A binder at this site has to satisfy two kinds of chemistry side by side: a patch of aromatic and aliphatic side chains that can be buried, and a polar edge whose carboxylates and backbone groups need partners if they give up their water. The target is an ester cyclase from a Chloroflexota bacterium, and the binder is a nanobody. All structures and binding effects described here come from computation, and none has been measured in the laboratory.

Target sequence: MDLFIRQLVDAWNSHDFDQITLLYDADYRGYDVALARPQQGIADLHYTLAVYWQAFPDLHFTAEQFVFDGEQLALFWRATGTHRGTFLHIPATGHTIEVHGAAHHRLRNRKIVQSLYVWDTAGLLRSLKLLPELST

Starting nanobody sequence: QVQLQESGGGLVQAGGSLRLSCAASGTSSSFPRMGWYRQAPGKEREFVATIYYLGGTNYADSVKGRFTISRDNAKNTVYLQMNSLKPEDTAVYYCAVSSSSRGPMRYWGQGTQVTVSS

A model of the two together, with the target as the first chain:
Amino acid sequence: MDLFIRQLVDAWNSHDFDQITLLYDADYRGYDVALARPQQGIADLHYTLAVYWQAFPDLHFTAEQFVFDGEQLALFWRATGTHRGTFLHIPATGHTIEVHGAAHHRLRNRKIVQSLYVWDTAGLLRSLKLLPELST
Amino acid sequence: QVQLQESGGGLVQAGGSLRLSCAASGTSSSFPRMGWYRQAPGKEREFVATIYYLGGTNYADSVKGRFTISRDNAKNTVYLQMNSLKPEDTAVYYCAVSSSSRGPMRYWGQGTQVTVSS
């Protein structure tokens, strides 16, 4: 696995603002399909991380597939966690989650300057028992 | 290099109030956790309160309902409002912060003395 990808996943799993910030450009812009507003700069990155970490204190990412040319990274991941805090106005349910997603990152000088996160929000809500499974 | 500066300690009568402040400097980084601990003479340091980046709080049972922790993320500052003070609250109060949302606190202040007289 490319050294940068390992560093990124380790930083995400550290739940540590400093470790994550080392890998992001000061002019970072982030887009997450689950969130209404894009992230502008490091302060918004930290806010977004706090939203997820508050809800899932044990949130853990595993890299499954990637395409990386040094400038752009497409990273396919699996995330696990336990819903122990409020998530976007949803009180803690105690349920575990396992969801898949992908991120596209654009790099500049080995730092992420732009990200798009696309992940199975509906699967998360089904895991929390807030959406029904489709009938068979 | 993170530096923590506590202020607001002092001598107060039982039933009184004090407000502690602690500003972090030497970094532009944010802290997912900030908190207060205290150590009375002859005792081990004990947890008082923590506050998370989004405002979630946790308190020791001995201070619940009397103490309120708050933070100002723009100033990297954490506060402890202490009301209805008792002689058993007498201790050196330490500010602590971490760059991680879990695990032990990383940075500690020098402490500020709080003395509650009967």

Residues are numbered sequentially along each chain, without an antibody numbering scheme. At the start, the nanobody's CDR1 and CDR2 loops lie against the target's helices around Phe17, Tyr47 and Ala50, while CDR3 runs along target His15 to Asp18. Each variant makes one change to the best design so far and is compared with it.

The first change is p.Phe31His in CDR1, where the phenylalanine only grazes target Phe17. The variant scores below the starting design, and its position on the target is uncertain. So slight a contact does little to explain this, though the phenyl ring may support the loop in a way that a more polar ring cannot.

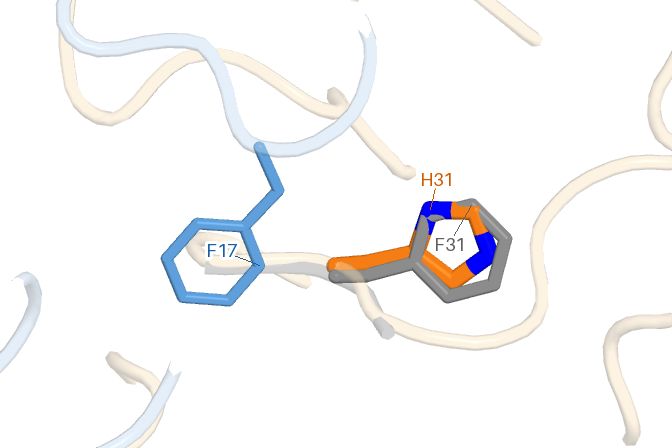
The p.Phe31His change beside target Phe17, with the old side chain in gray, the new one in orange and target residues in blue. Each close-up shows one of several predicted models, with close polar atoms joined by dashes; only those that persist from model to model count as bonds in the text.

In CDR3, p.Ser100Arg replaces a serine that hydrogen-bonds to the backbone of target His15 and rests against Asp16. The result scores below the start, with no reliable binding geometry. A positive charge might seem to suit Asp16, but arginine is probably too large for this spot.

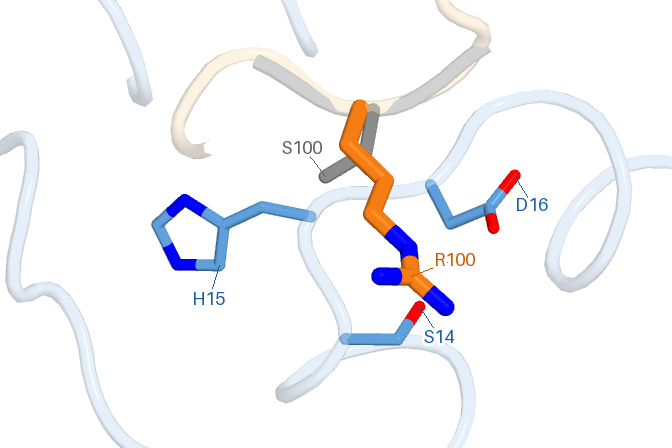
The p.Ser100Arg change near target Ser14, His15 and Asp16.

At the same serine, p.Ser100Thr keeps a hydroxyl for those His15 and Asp16 contacts and adds a methyl group. This variant scores far below the start and cannot be placed with confidence. Branching so near the backbone may crowd the target or distort the loop.

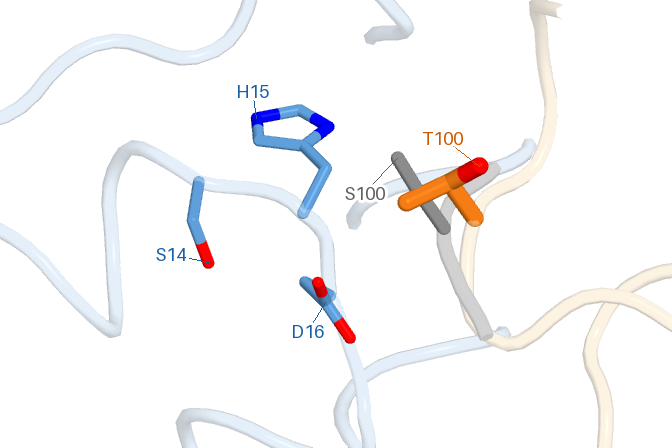
The p.Ser100Thr change near target Ser14, His15 and Asp16.

Binder Ser99 hydrogen-bonds to target Asp16, pairs backbone to backbone with Phe17 and touches Asp18. With p.Ser99His, the design scores far below the start. No dependable complex emerges, plausibly because a ring cannot fit where the two chains run this close.

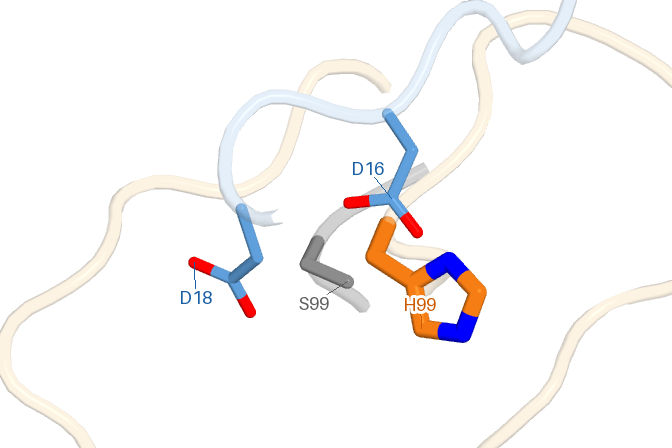
The p.Ser99His change with target Asp16 and Asp18.

Further along CDR3, p.Arg102His replaces an arginine that lies against target His15 and hydrogen-bonds to the backbones of Asn13 and Pro57. It scores far below the start, and the binding mode is unresolved. Histidine probably lacks the reach and the several donors that let arginine serve those carbonyls.

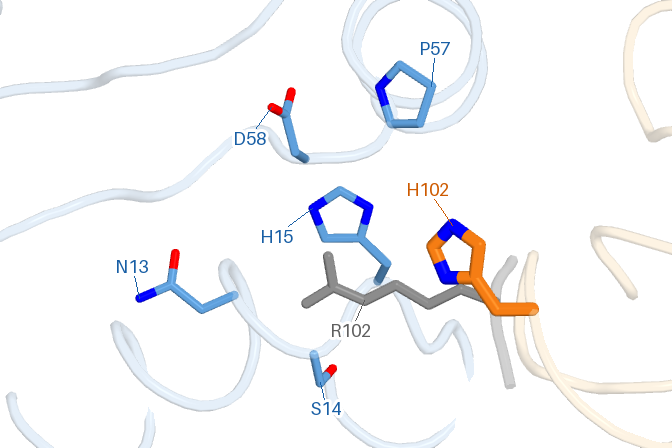
The p.Arg102His change among target Asn13, His15 and Pro57.

Back in CDR1, p.Pro32Trp replaces a proline whose only partner is target Phe17. The variant scores above the start and becomes the best design so far. Tryptophan keeps Phe17 and also reaches target Ala50, Trp53 and Gln54, so the likely benefit is a broad ring covering nonpolar surface that proline leaves open.

The rest of the interface adjusts. Binder Ser29 gains a hydrogen bond to Thr21, Ser99 packing against Phe17, and Arg106 a salt bridge to Asp18. Binder Tyr53 loses its contact with Ala50, and Ser100 its hydrogen bond to His15.

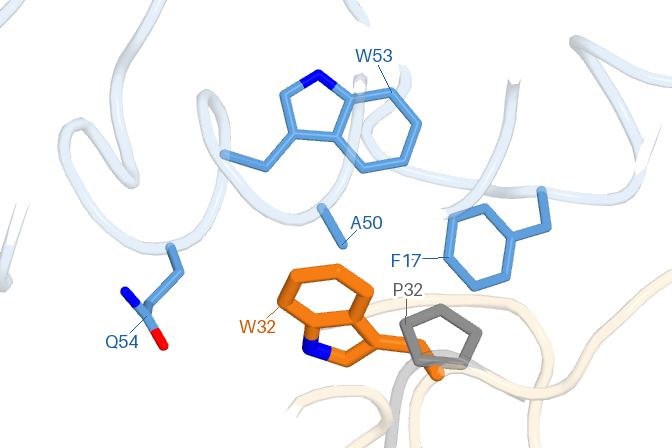
The p.Pro32Trp change with target Phe17, Ala50, Trp53 and Gln54.

With Trp32 carried forward, p.Ser101Tyr alters a CDR3 residue that touches the target only through a backbone-to-backbone hydrogen bond with His15. It scores below the best design so far. That bond survives, but the ring finds no partner, and binder Arg102 comes off His15 while Tyr53 regains Ala50. The tyrosine seems to add bulk for no return.

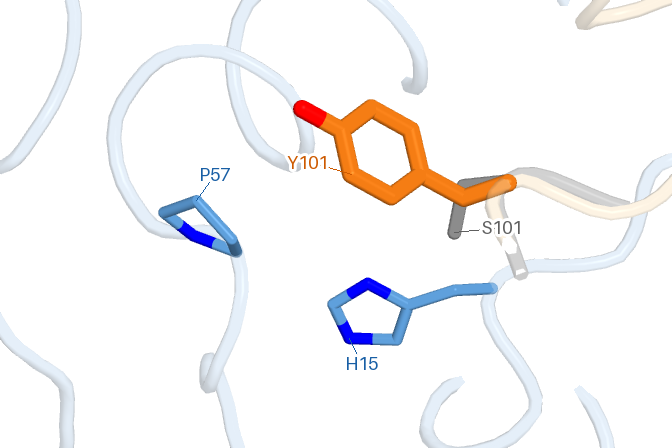
The p.Ser101Tyr change near target His15 and Pro57.

The CDR1 change p.Ser30Tyr replaces a serine that sits against target Phe17 and His46 and hydrogen-bonds to the latter. This design scores below the Trp32 design. Tyrosine touches both residues and Ala43 as well, but the His46 hydrogen bond is gone, as is the one from binder Ser29 to Thr21. The added packing apparently does not make up for them.

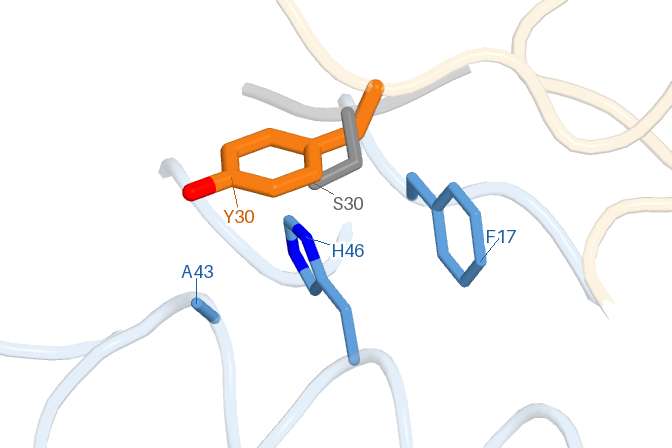
The p.Ser30Tyr change with target Phe17, Ala43 and His46.

Binder Arg102 now lies against target His15 and hydrogen-bonds to the Pro57 backbone. Changing it by p.Arg102Tyr gives a variant that scores far below the best design so far, with an uncertain placement. As with histidine, a rigid ring seems a poor substitute for a long, flexible, charged donor.

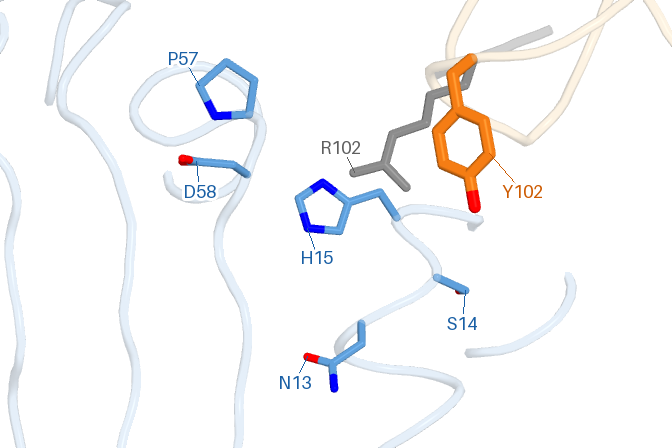
The p.Arg102Tyr change among target Asn13, His15 and Pro57.

In CDR2, p.Leu54Ser replaces a leucine nestled against target Tyr47, Ala50, Val51 and Gln54. The variant scores below the best design so far. Serine keeps only Gln54, to which it now hydrogen-bonds, while binder Tyr53 regains Ala50 and Arg102 leaves His15. An exposed hydrogen bond is probably worth less than the nonpolar burial it replaces.

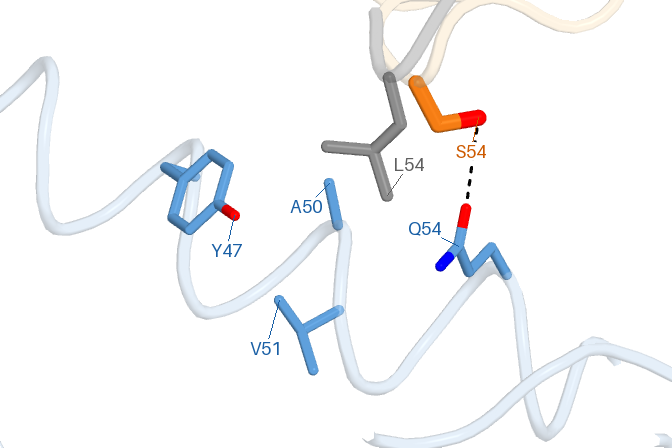
The p.Leu54Ser change with target Tyr47, Ala50, Val51 and Gln54.

Binder Ser29 in CDR1 hydrogen-bonds to target Asp18 and Thr21 and also leans on Thr21. The p.Ser29Asn variant scores level with the best design so far and is not adopted. Asparagine keeps the Asp18 bond and the Thr21 packing, which appears to be enough, although the Thr21 hydrogen bond and the packing of binder Ser99 against Phe17 drop out.

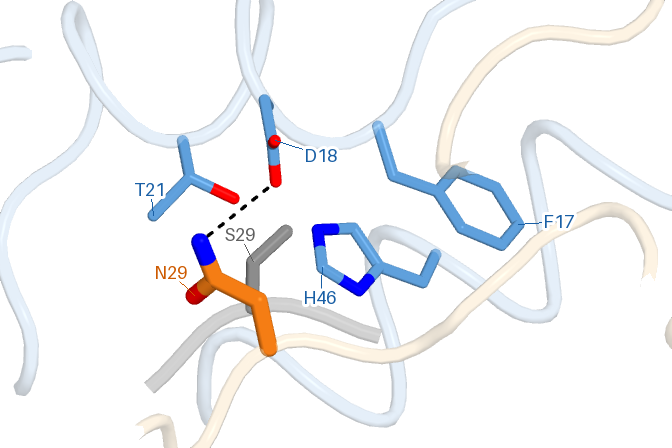
The p.Ser29Asn change with target Phe17, Asp18, Thr21 and His46.

The change p.Ser99Asn acts on a CDR3 serine that now hydrogen-bonds to both target Asp16 and Asp18, as well as to the Phe17 backbone, and packs against Phe17 and Asp18. It scores far below the best design so far, and the model cannot settle on a complex. Together with the histidine result, this suggests that polarity is not enough and the side chain must also be small.

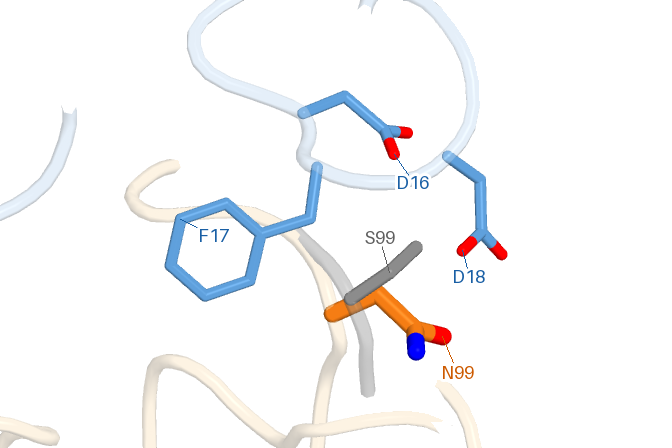
The p.Ser99Asn change with target Asp16, Phe17 and Asp18.

Next door, p.Ser100Ala removes the hydroxyl from a serine that, since Trp32 came in, only rests against target Asp16. The variant scores above the best design so far and is carried forward. Alanine keeps that contact, while binder Tyr53 regains Ala50 and Arg102 leaves His15. Those two shifts also occur in lower-scoring variants, so the likelier reason is that a tight spot is rid of a hydroxyl with no target partner. That would fit the earlier results with the larger threonine and arginine.

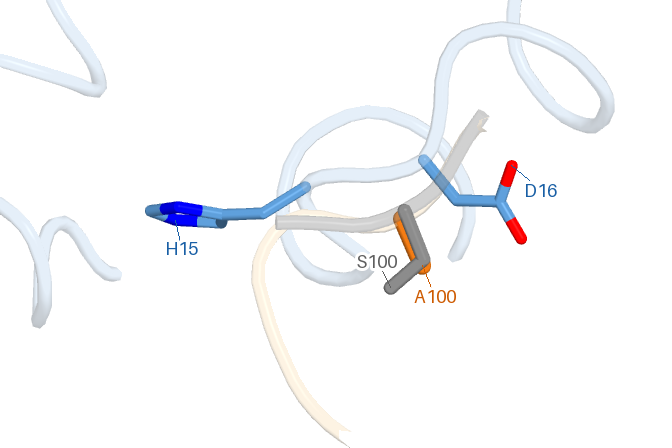
The p.Ser100Ala change beside target His15 and Asp16.

On the design carrying Trp32 and Ala100, p.Ser101Arg replaces the serine whose backbone pairs with target His15. It scores far above that design and becomes the best design so far. The backbone pairing is lost, but arginine lies along target Pro57 and hydrogen-bonds to its backbone, a contact that tyrosine does not make from here. Binder Tyr107 gains a hydrogen bond to Asp18 and Ser29 one to its backbone, while Leu54 loses Val51. The gain probably reflects both the new anchor and this resettling.

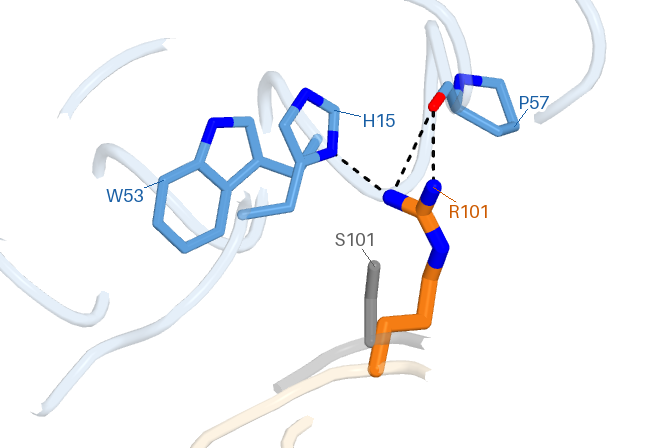
The p.Ser101Arg change with target His15, Trp53 and Pro57.

With Arg101 in place, p.Ser29Asn replaces a serine that now hydrogen-bonds to both the side chain and the backbone of target Asp18 and touches Thr21. This time the variant scores below the best design so far. Asparagine hydrogen-bonds to Asp18, Thr21 and His46 and touches Phe17, but misses the Asp18 backbone. That loss could explain why a previously neutral change now costs something, though the contacts alone do not settle it.

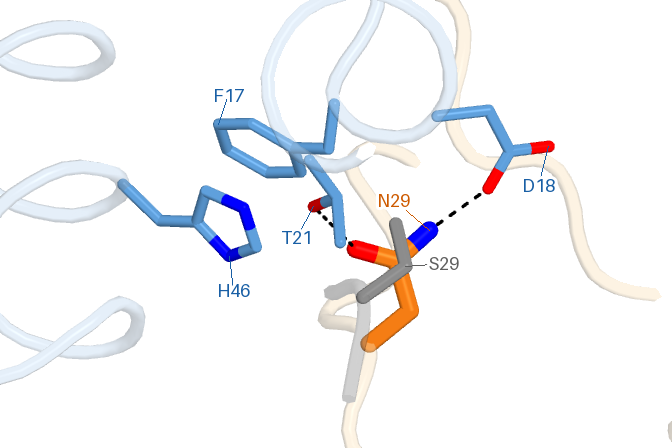
The p.Ser29Asn change in the Arg101 design, with target Phe17, Asp18, Thr21 and His46.

The best design overall combines p.Pro32Trp, p.Ser100Ala and p.Ser101Arg. It scores far above the start, and its interface is predicted with confidence.

Final nanobody sequence: QVQLQESGGGLVQAGGSLRLSCAASGTSSSFWRMGWYRQAPGKEREFVATIYYLGGTNYADSVKGRFTISRDNAKNTVYLQMNSLKPEDTAVYYCAVSSARRGPMRYWGQGTQVTVSS

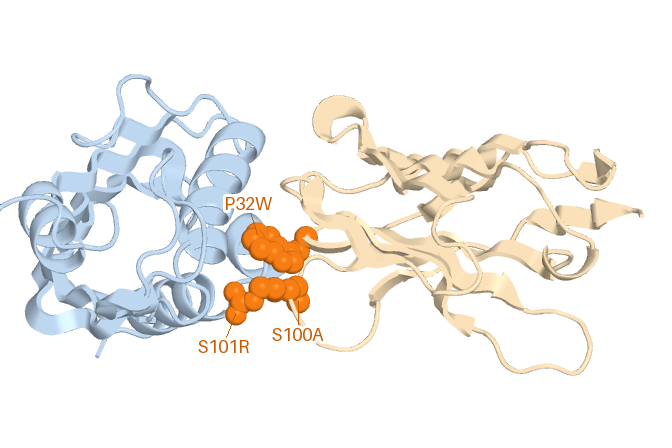
The final complex, with the target in pale blue, the binder in pale orange and the side chains that differ from the start as orange spheres.

On the helical patch around target Phe17, Tyr47, Ala50, Trp53 and Gln54, the predictions favor large hydrophobic side chains: tryptophan at binder position 32 and leucine at 54, alongside Tyr53, which is never varied. They also prefer phenylalanine to histidine at 31, despite its slight contact.

Along the polar edge, they favor small residues: serine at binder positions 29 and 30 for target Asp18 and His46, serine at 99 between Asp16 and Asp18, and alanine at 100. Binder Arg106 and Tyr107, also untested, supply further partners for the aspartates. The backbone of target Pro57 is best served by an arginine, first at binder position 102 and in the final design at 101.

The changes to avoid, on these predictions, are added bulk at 99 or 100, rings in place of Ser30, Ser101 or Arg102, and trading the packing of Leu54 for a hydrogen bond.